The target was an AlpA-family transcriptional regulator from Burkholderiales. Its binding site was a largely hydrophobic patch of β-strands bordered by positively charged loop residues.

Target sequence: MATHTDTAARVDTAGIAAMLGCTRAHVTDRLTKRPDFPKPFINVSQKMRYWRLGDVQAFLQGKRGTR

Starting 80-residue minibinder: SLADQEKLARELNMVTEQLLDYHGVSPEKRIILRRLAAIVTAAVVREVASRSENQSDDDREEGVLRHIDIMEALIPRVQQ

Co-folded model of the target and the binder:
């Protein structure tokens, strides 16, 4: 069922917003458009874009040093 | 509708190709995985179409996520 797919550790823009405690609009309109933000591993449409959780986490760890 | 089904099939094919690229799958193994992916695509399209005449964005997204999950399970088995 879906439990194995949850451990595949993918996130959409809503998940990224939840991780950061910011709005989904901020993620969509600003964060994901930064040149240093990781590319999604699936990009079918604006609504169906998925990132690896680990890629987003690595970005956030690096961003911690830069603000 | 048939147009909705064709659109979903194209989206699932995009997902397949993006996953093959992401995992760095060799040209030889892509042949095998594309054949398997065609079977998976047909099954997902049929399942989404069977849910109702109103094929919502949520139903299509659930289909895409299922396709991702199935392909993610298949790719390492073929790559072994």

All structures and binding effects described here came from computational prediction, not from experiment.

Helix 1 of the starting binder lay against target F41, I42, N43, V44 and R52. Helix 3 covered target I42, M48 and Y50 and formed salt bridges with target R10, K47 and R52. Each binder mutant was built on, and compared with, the best design so far, called the template.

## Mutant 1: Y22F, I68S, D69L

Binder Y22 had rested on target F41 and hydrogen-bonded to target R52, I68 had contacted target I42 and Y50, and D69 had paired with target R10. Replacing them was predicted to weaken binding greatly. No reliable complex emerged, so the combined loss of polar contacts and hydrophobic bulk was only a plausible cause.

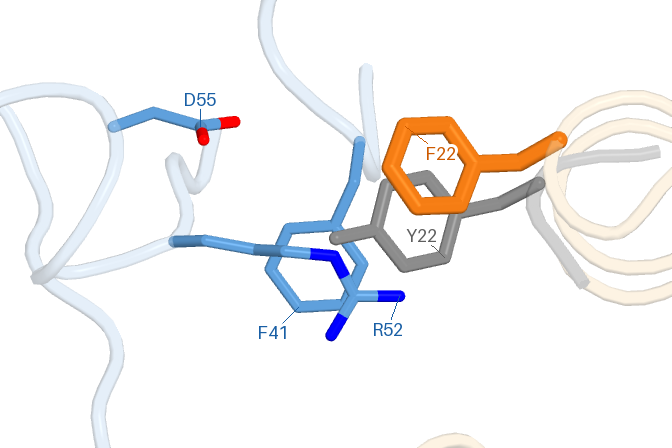
Y22F is shown with target F41, R52 and D55, with the old side chain gray, the new one orange and target residues blue. Each close-up shows one of several predicted models, with close polar atoms joined by dashes; the text counts only contacts that most of the models share.

## Mutant 2: E11F, L65Y, D69L

Aromatic rings replaced binder E11, which lay against target V44, and L65, which touched target Y50, while D69L removed the acid facing target R10. Predicted affinity was far lower. The binder could not be placed with confidence, and no single substitution could be blamed.

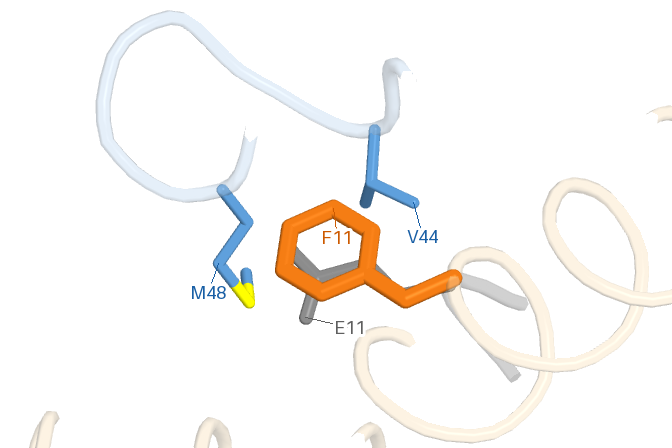
E11F is shown beside target V44 and M48.

## Mutant 3: M14R, E72Q

Binder M14 had packed against target V44, and E72 had formed a salt bridge with target R52. The substitutions were predicted to be severely damaging. R14 only grazed target V44, while Q72 touched target F41 and hydrogen-bonded to target R52. Poorer hydrophobic packing, loss of the charge pair, or both probably accounted for the result.

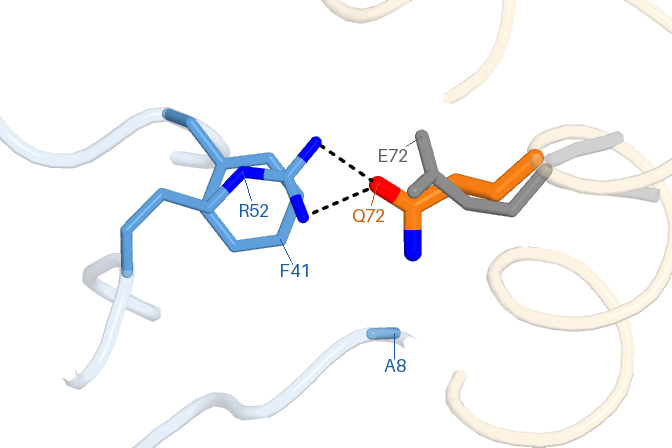
E72Q is shown with target A8, F41 and R52.

## Mutant 4: I68T, D69T

Threonine replaced both binder I68, which sat on target I42 and Y50, and D69, the partner of target R10. Predicted binding was much weaker. T68 reached target I42 but not Y50, T69 made no persistent contact, and binder D57 lost its salt bridge to target K47. Threonine appeared to supply neither the reach of isoleucine nor the charge of aspartate.

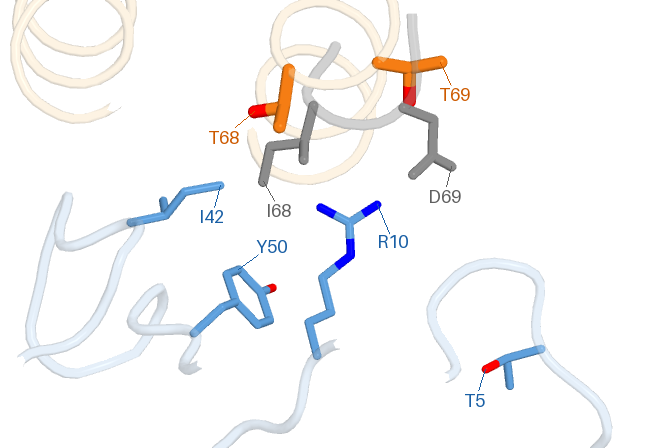
I68T and D69T appear with target R10, I42 and Y50.

## Mutant 5: E11D, D69N, E72Q

E11D shortened the side chain on target V44, while D69N and E72Q turned the acids paired with target R10 and R52 into amides. Predicted affinity fell sharply, and no dependable binding mode was found. Amides keep the approximate shape of these acids, so lost charge was a reasonable suspect, although E11D may also have contributed.

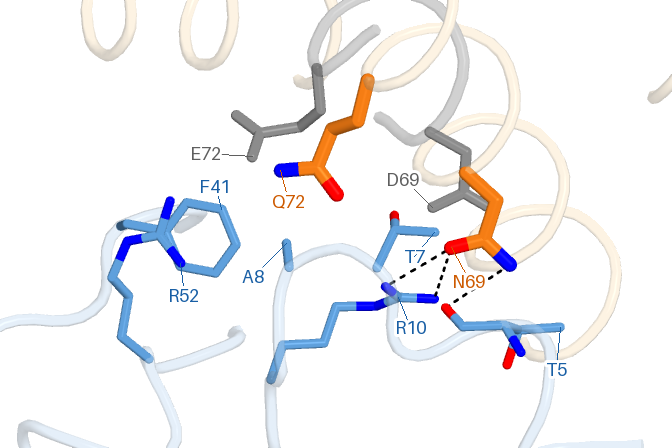
D69N and E72Q are shown near target R10, F41 and R52.

## Mutant 6: E61L, L65F

Binder E61 had touched target M48 and hydrogen-bonded to target Y50, while lying near the like-charged target D12. Binder L65 had also contacted Y50. The substitutions were predicted to weaken binding. F65 packed against target R10 and Y50, but L61 only brushed target M48 and Y50. Binder D57 and I68 lost hold of target K47 and Y50, respectively, suggesting that helix 3 sat less snugly.

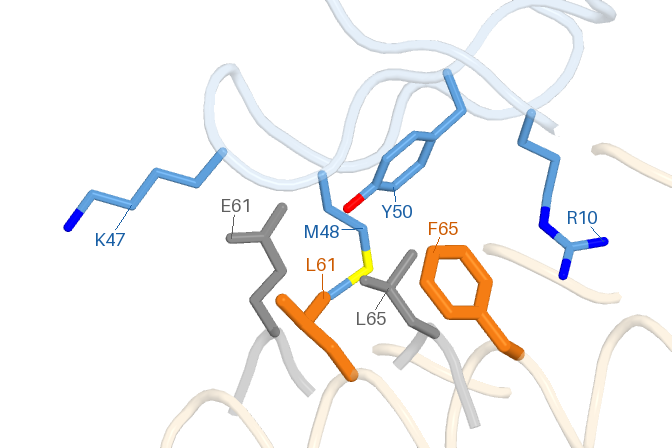
E61L and L65F appear among target R10, K47, M48 and Y50.

## Mutant 7: E11K, E72Q

E11K reversed the charge beside target V44, and E72Q neutralized the partner of target R52. Predicted binding was far weaker, with no trustworthy placement of the binder. Both substitutions made the binder more positive, which may have suited this basic site poorly.

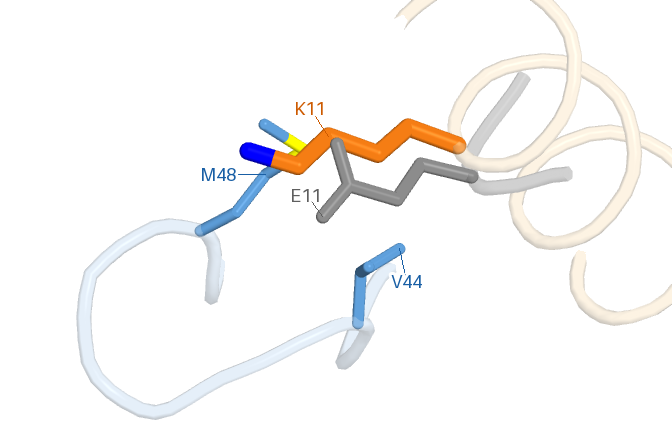
E11K is shown with target V44 and M48.

## Mutant 8: E11Y, R66A

Tyrosine replaced binder E11 on target V44, and alanine replaced R66, which had no lasting target contact. The pair was predicted to be tolerated, with essentially no change, and the template was retained. Y11 touched target M48 as well as V44, and binder I68 gained contact with target F41, but this extra packing brought no evident benefit.

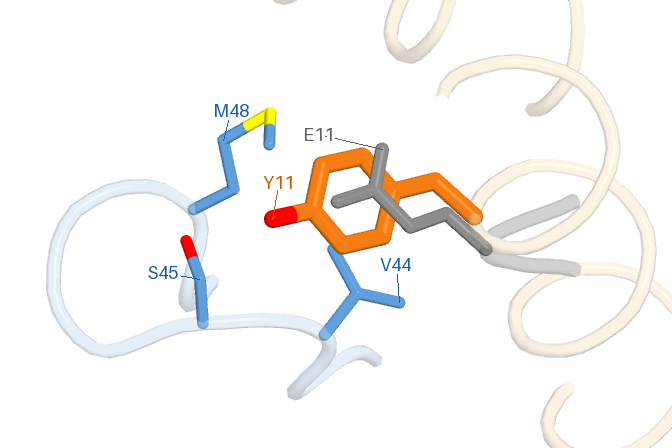
E11Y appears beside target V44, S45 and M48.

## Mutant 9: E11Y, V64Y

The same substitution beside target V44 was combined with a tyrosine at binder V64, which had rested on target M48. Predicted affinity was much lower, and the complex could not be modelled reliably. Because E11Y had been tolerated in mutant 8, V64Y was the likelier cause, perhaps because its ring was too large for the space.

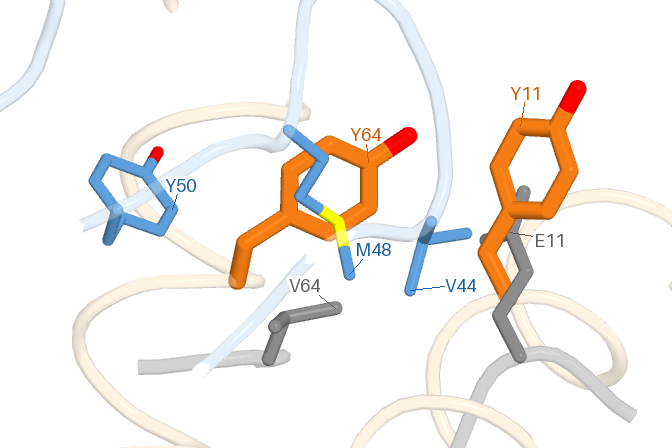
V64Y and E11Y are shown with target V44, M48 and Y50.

## Mutant 10: L19I, D69T, E72L

L19I moved the branch point of a side chain lying on target F41 and I42, while D69T and E72L removed the acids facing target R10 and R52. The combination was predicted to be highly damaging and gave no credible bound structure. Loss of the salt bridges would fit mutant 5, although altered packing at binder position 19 could not be excluded.

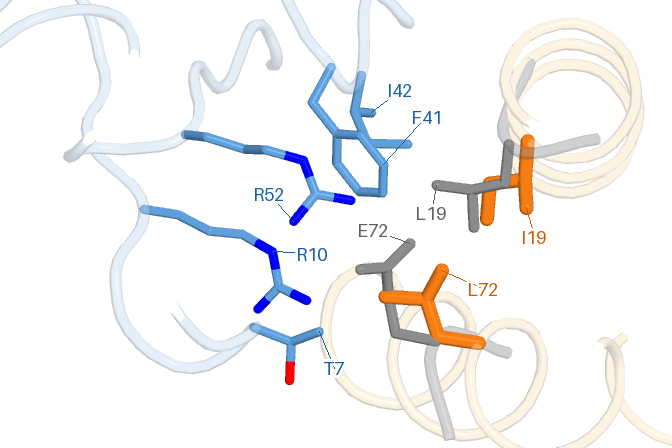
L19I and E72L appear with target R10, F41, I42 and R52.

## Mutant 11: Y22F, D58E

Y22F removed the hydroxyl from a residue that contacted target F41 and hydrogen-bonded to target R52. D58E lengthened an acid with no regular target contact. Predicted binding was weaker. F22 still packed against both target residues, and binder L65 gained contact with target R10, but the hydrogen bond was gone. As E58 stayed off the target, that loss was the more likely explanation.

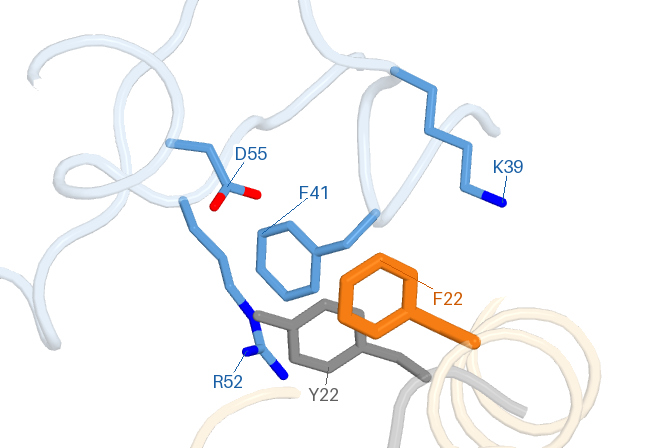
Y22F is shown among target K39, F41, R52 and D55.

## Mutant 12: G63A, L65N

Binder G63 had made no stable target contact, whereas L65 had lain against target Y50. The substitutions were predicted to strengthen binding, and both entered the template.

N65 hydrogen-bonded to target R10, including through the backbone. Binder E11, V64 and I68 gained packing on target M48, Y50 and R10, respectively, while E61 lost its contacts with target M48 and Y50. A small amide probably complemented the arginine better than leucine had. A63 stayed off the target but may have stabilized helix 3, since alanine favors helices more than glycine does. The two effects were not separated.

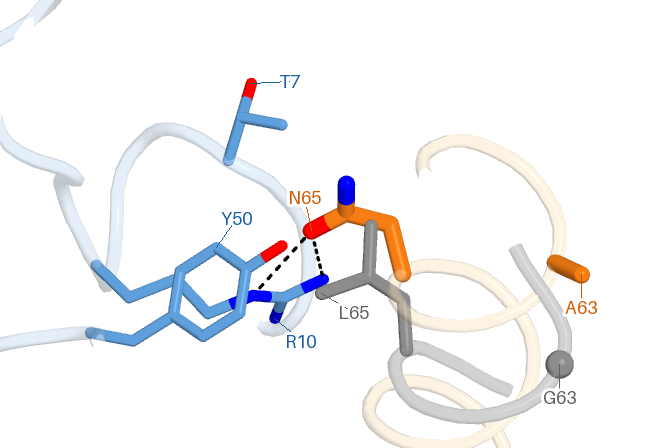
L65N and G63A are shown with target T7, R10 and Y50.

## Mutant 13: Y22H, V44I, Q55F

Histidine replaced the tyrosine that met target F41 and R52. Binder V44, in helix 2, and Q55, in a loop, had no persistent target contacts. Predicted affinity was higher, and all three substitutions were carried forward.

H22 preserved the packing and the hydrogen bond to target R52, while I44 and F55 remained outside the interface. Binder R60 and E61 gained contact with target M48, and E61 no longer lay near target D12, although E11 and V64 lost their newly acquired contacts. Subtle repositioning with less charge repulsion may have helped, but the contacts did not identify which substitution was responsible.

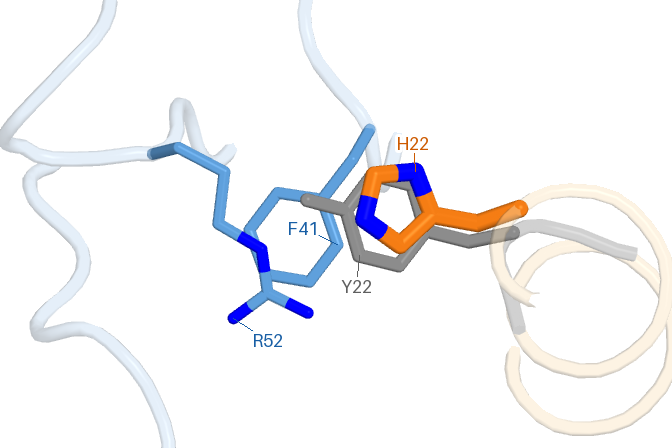
Y22H appears beside target F41 and R52.

## Mutant 14: E11K, L19M, D69E

These substitutions reversed the charge beside target V44, put a more flexible side chain at target F41 and I42, and lengthened the acid paired with target R10. They were predicted to weaken binding severely. No reliable complex was available to explain why, but keeping a negative charge at binder position 69 was insufficient in this combination.

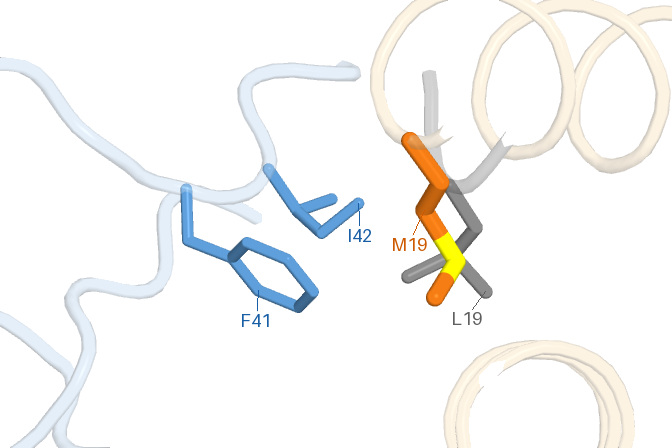
L19M is shown with target F41 and I42.

## Mutant 15: H22M, R77H

Binder H22 had packed against target F41 and R52 and hydrogen-bonded to the latter, while R77 had no consistent target contact. Predicted affinity was lower. M22 retained only the contact with target F41, and H77 did not engage the target. As in mutant 11, the result suggested that binder position 22 benefited from hydrogen bonding to target R52.

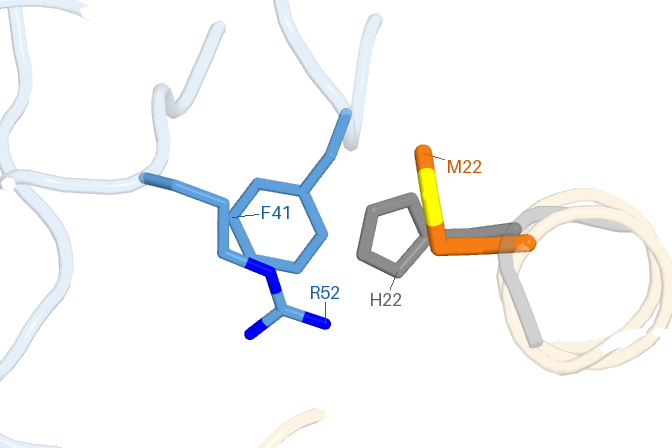
H22M appears with target F41 and R52.

## Mutant 16: E11D, Q18E, N65I

Binder E11 had touched target V44, and Q18 had lain on target I42 and N43, hydrogen-bonding to the N43 backbone. Binder N65 had hydrogen-bonded to target R10 and Y50. Predicted binding was far weaker, and the bound arrangement was uncertain. Isoleucine and charged glutamate both lack an amide's side-chain hydrogen-bond donor, so either substitution could have disrupted a polar anchor.

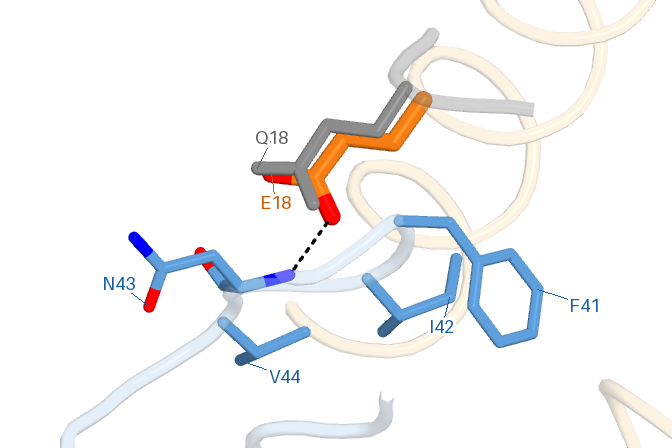
Q18E is shown alongside target F41, I42, N43 and V44.

## Mutant 17: E11Y, Q18Y, H23A

Tyrosines replaced binder E11, on target V44, and Q18, on target I42 and N43, while H23A removed a glancing contact with target R52. The set was predicted to be very damaging. Y11 added contact with target M48, and Y18 reached target V44 while keeping the backbone hydrogen bond. However, binder R60 and E61 left target M48, E61 approached target D12 again, and N65 lost its hydrogen bond to target Y50. Added bulk on helix 1 may have unseated helix 3.

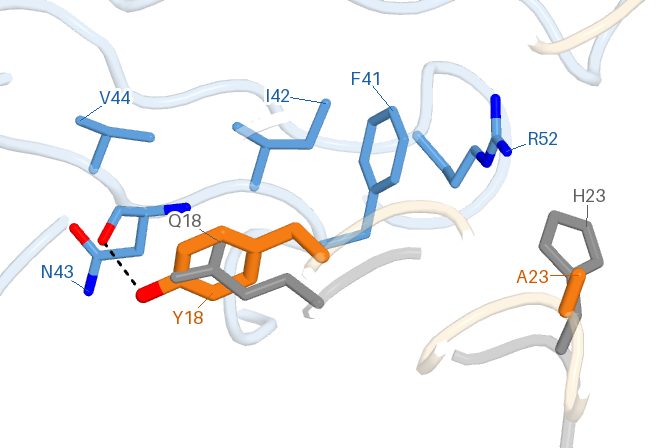
Q18Y and H23A appear with target I42, N43, V44 and R52.

## Mutant 18: E11Q, L19Y

E11Q neutralized the residue on target V44, and L19Y enlarged the one on target F41 and I42. The pair was predicted to weaken binding. Both residues kept their packing partners, Y19 added a hydrogen bond to target R52, and binder E72 gained a salt bridge with target R10. These contacts did not explain the decline.

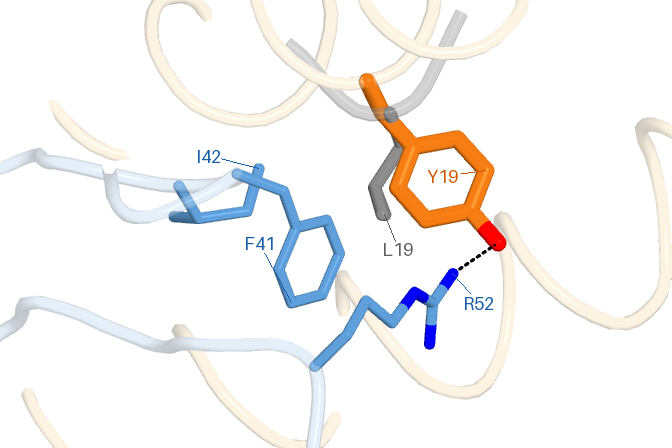
L19Y is shown with target F41, I42 and R52.

## Final design and preferences of the target

Mutant 13 was the best design overall, carrying Y22H, V44I, Q55F, G63A and L65N. Its interface was modelled with confidence, and its predicted binding was much stronger than that of the starting binder.

Final sequence: SLADQEKLARELNMVTEQLLDHHGVSPEKRIILRRLAAIVTAAIVREVASRSENFSDDDREEAVNRHIDIMEALIPRVQQ

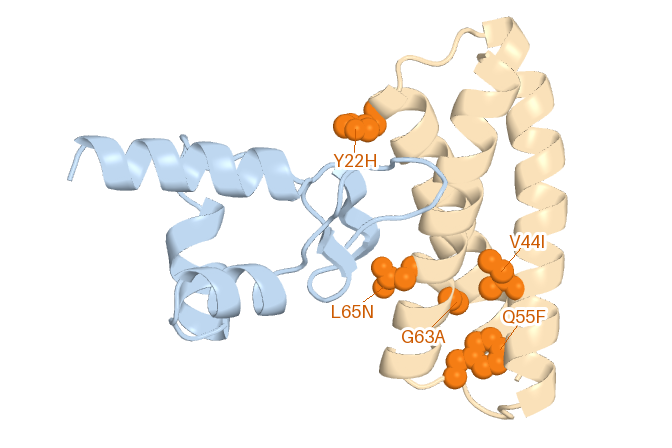
The final complex is shown with the target pale blue, the binder pale orange and side chains that differ from the start as orange spheres.

The predictions favored moderately sized hydrophobic side chains over the target's strands: binder M14 on target V44, V15 on target I42, L19 on target F41 and I42, V64 on target M48, and I68 on target I42 and Y50. Around these, they favored hydrogen-bonding groups: an amide at binder position 18 for the target N43 backbone, a polar ring at 22 for target R52, and asparagine at 65 for target R10 and Y50. The binder acids D57, D69 and E72 complemented target K47, R10 and R52, respectively.

The predictions disfavored removing the acids at binder positions 69 and 72, losing the hydrogen bond at 22, shrinking I68 to a polar residue, and placing tyrosine at 18, 19 or 64. Mutants with a positive charge at 11 or 14, or an aromatic ring at 65, also fared poorly. Because every mutant combined substitutions, these preferences for individual positions remained inferences.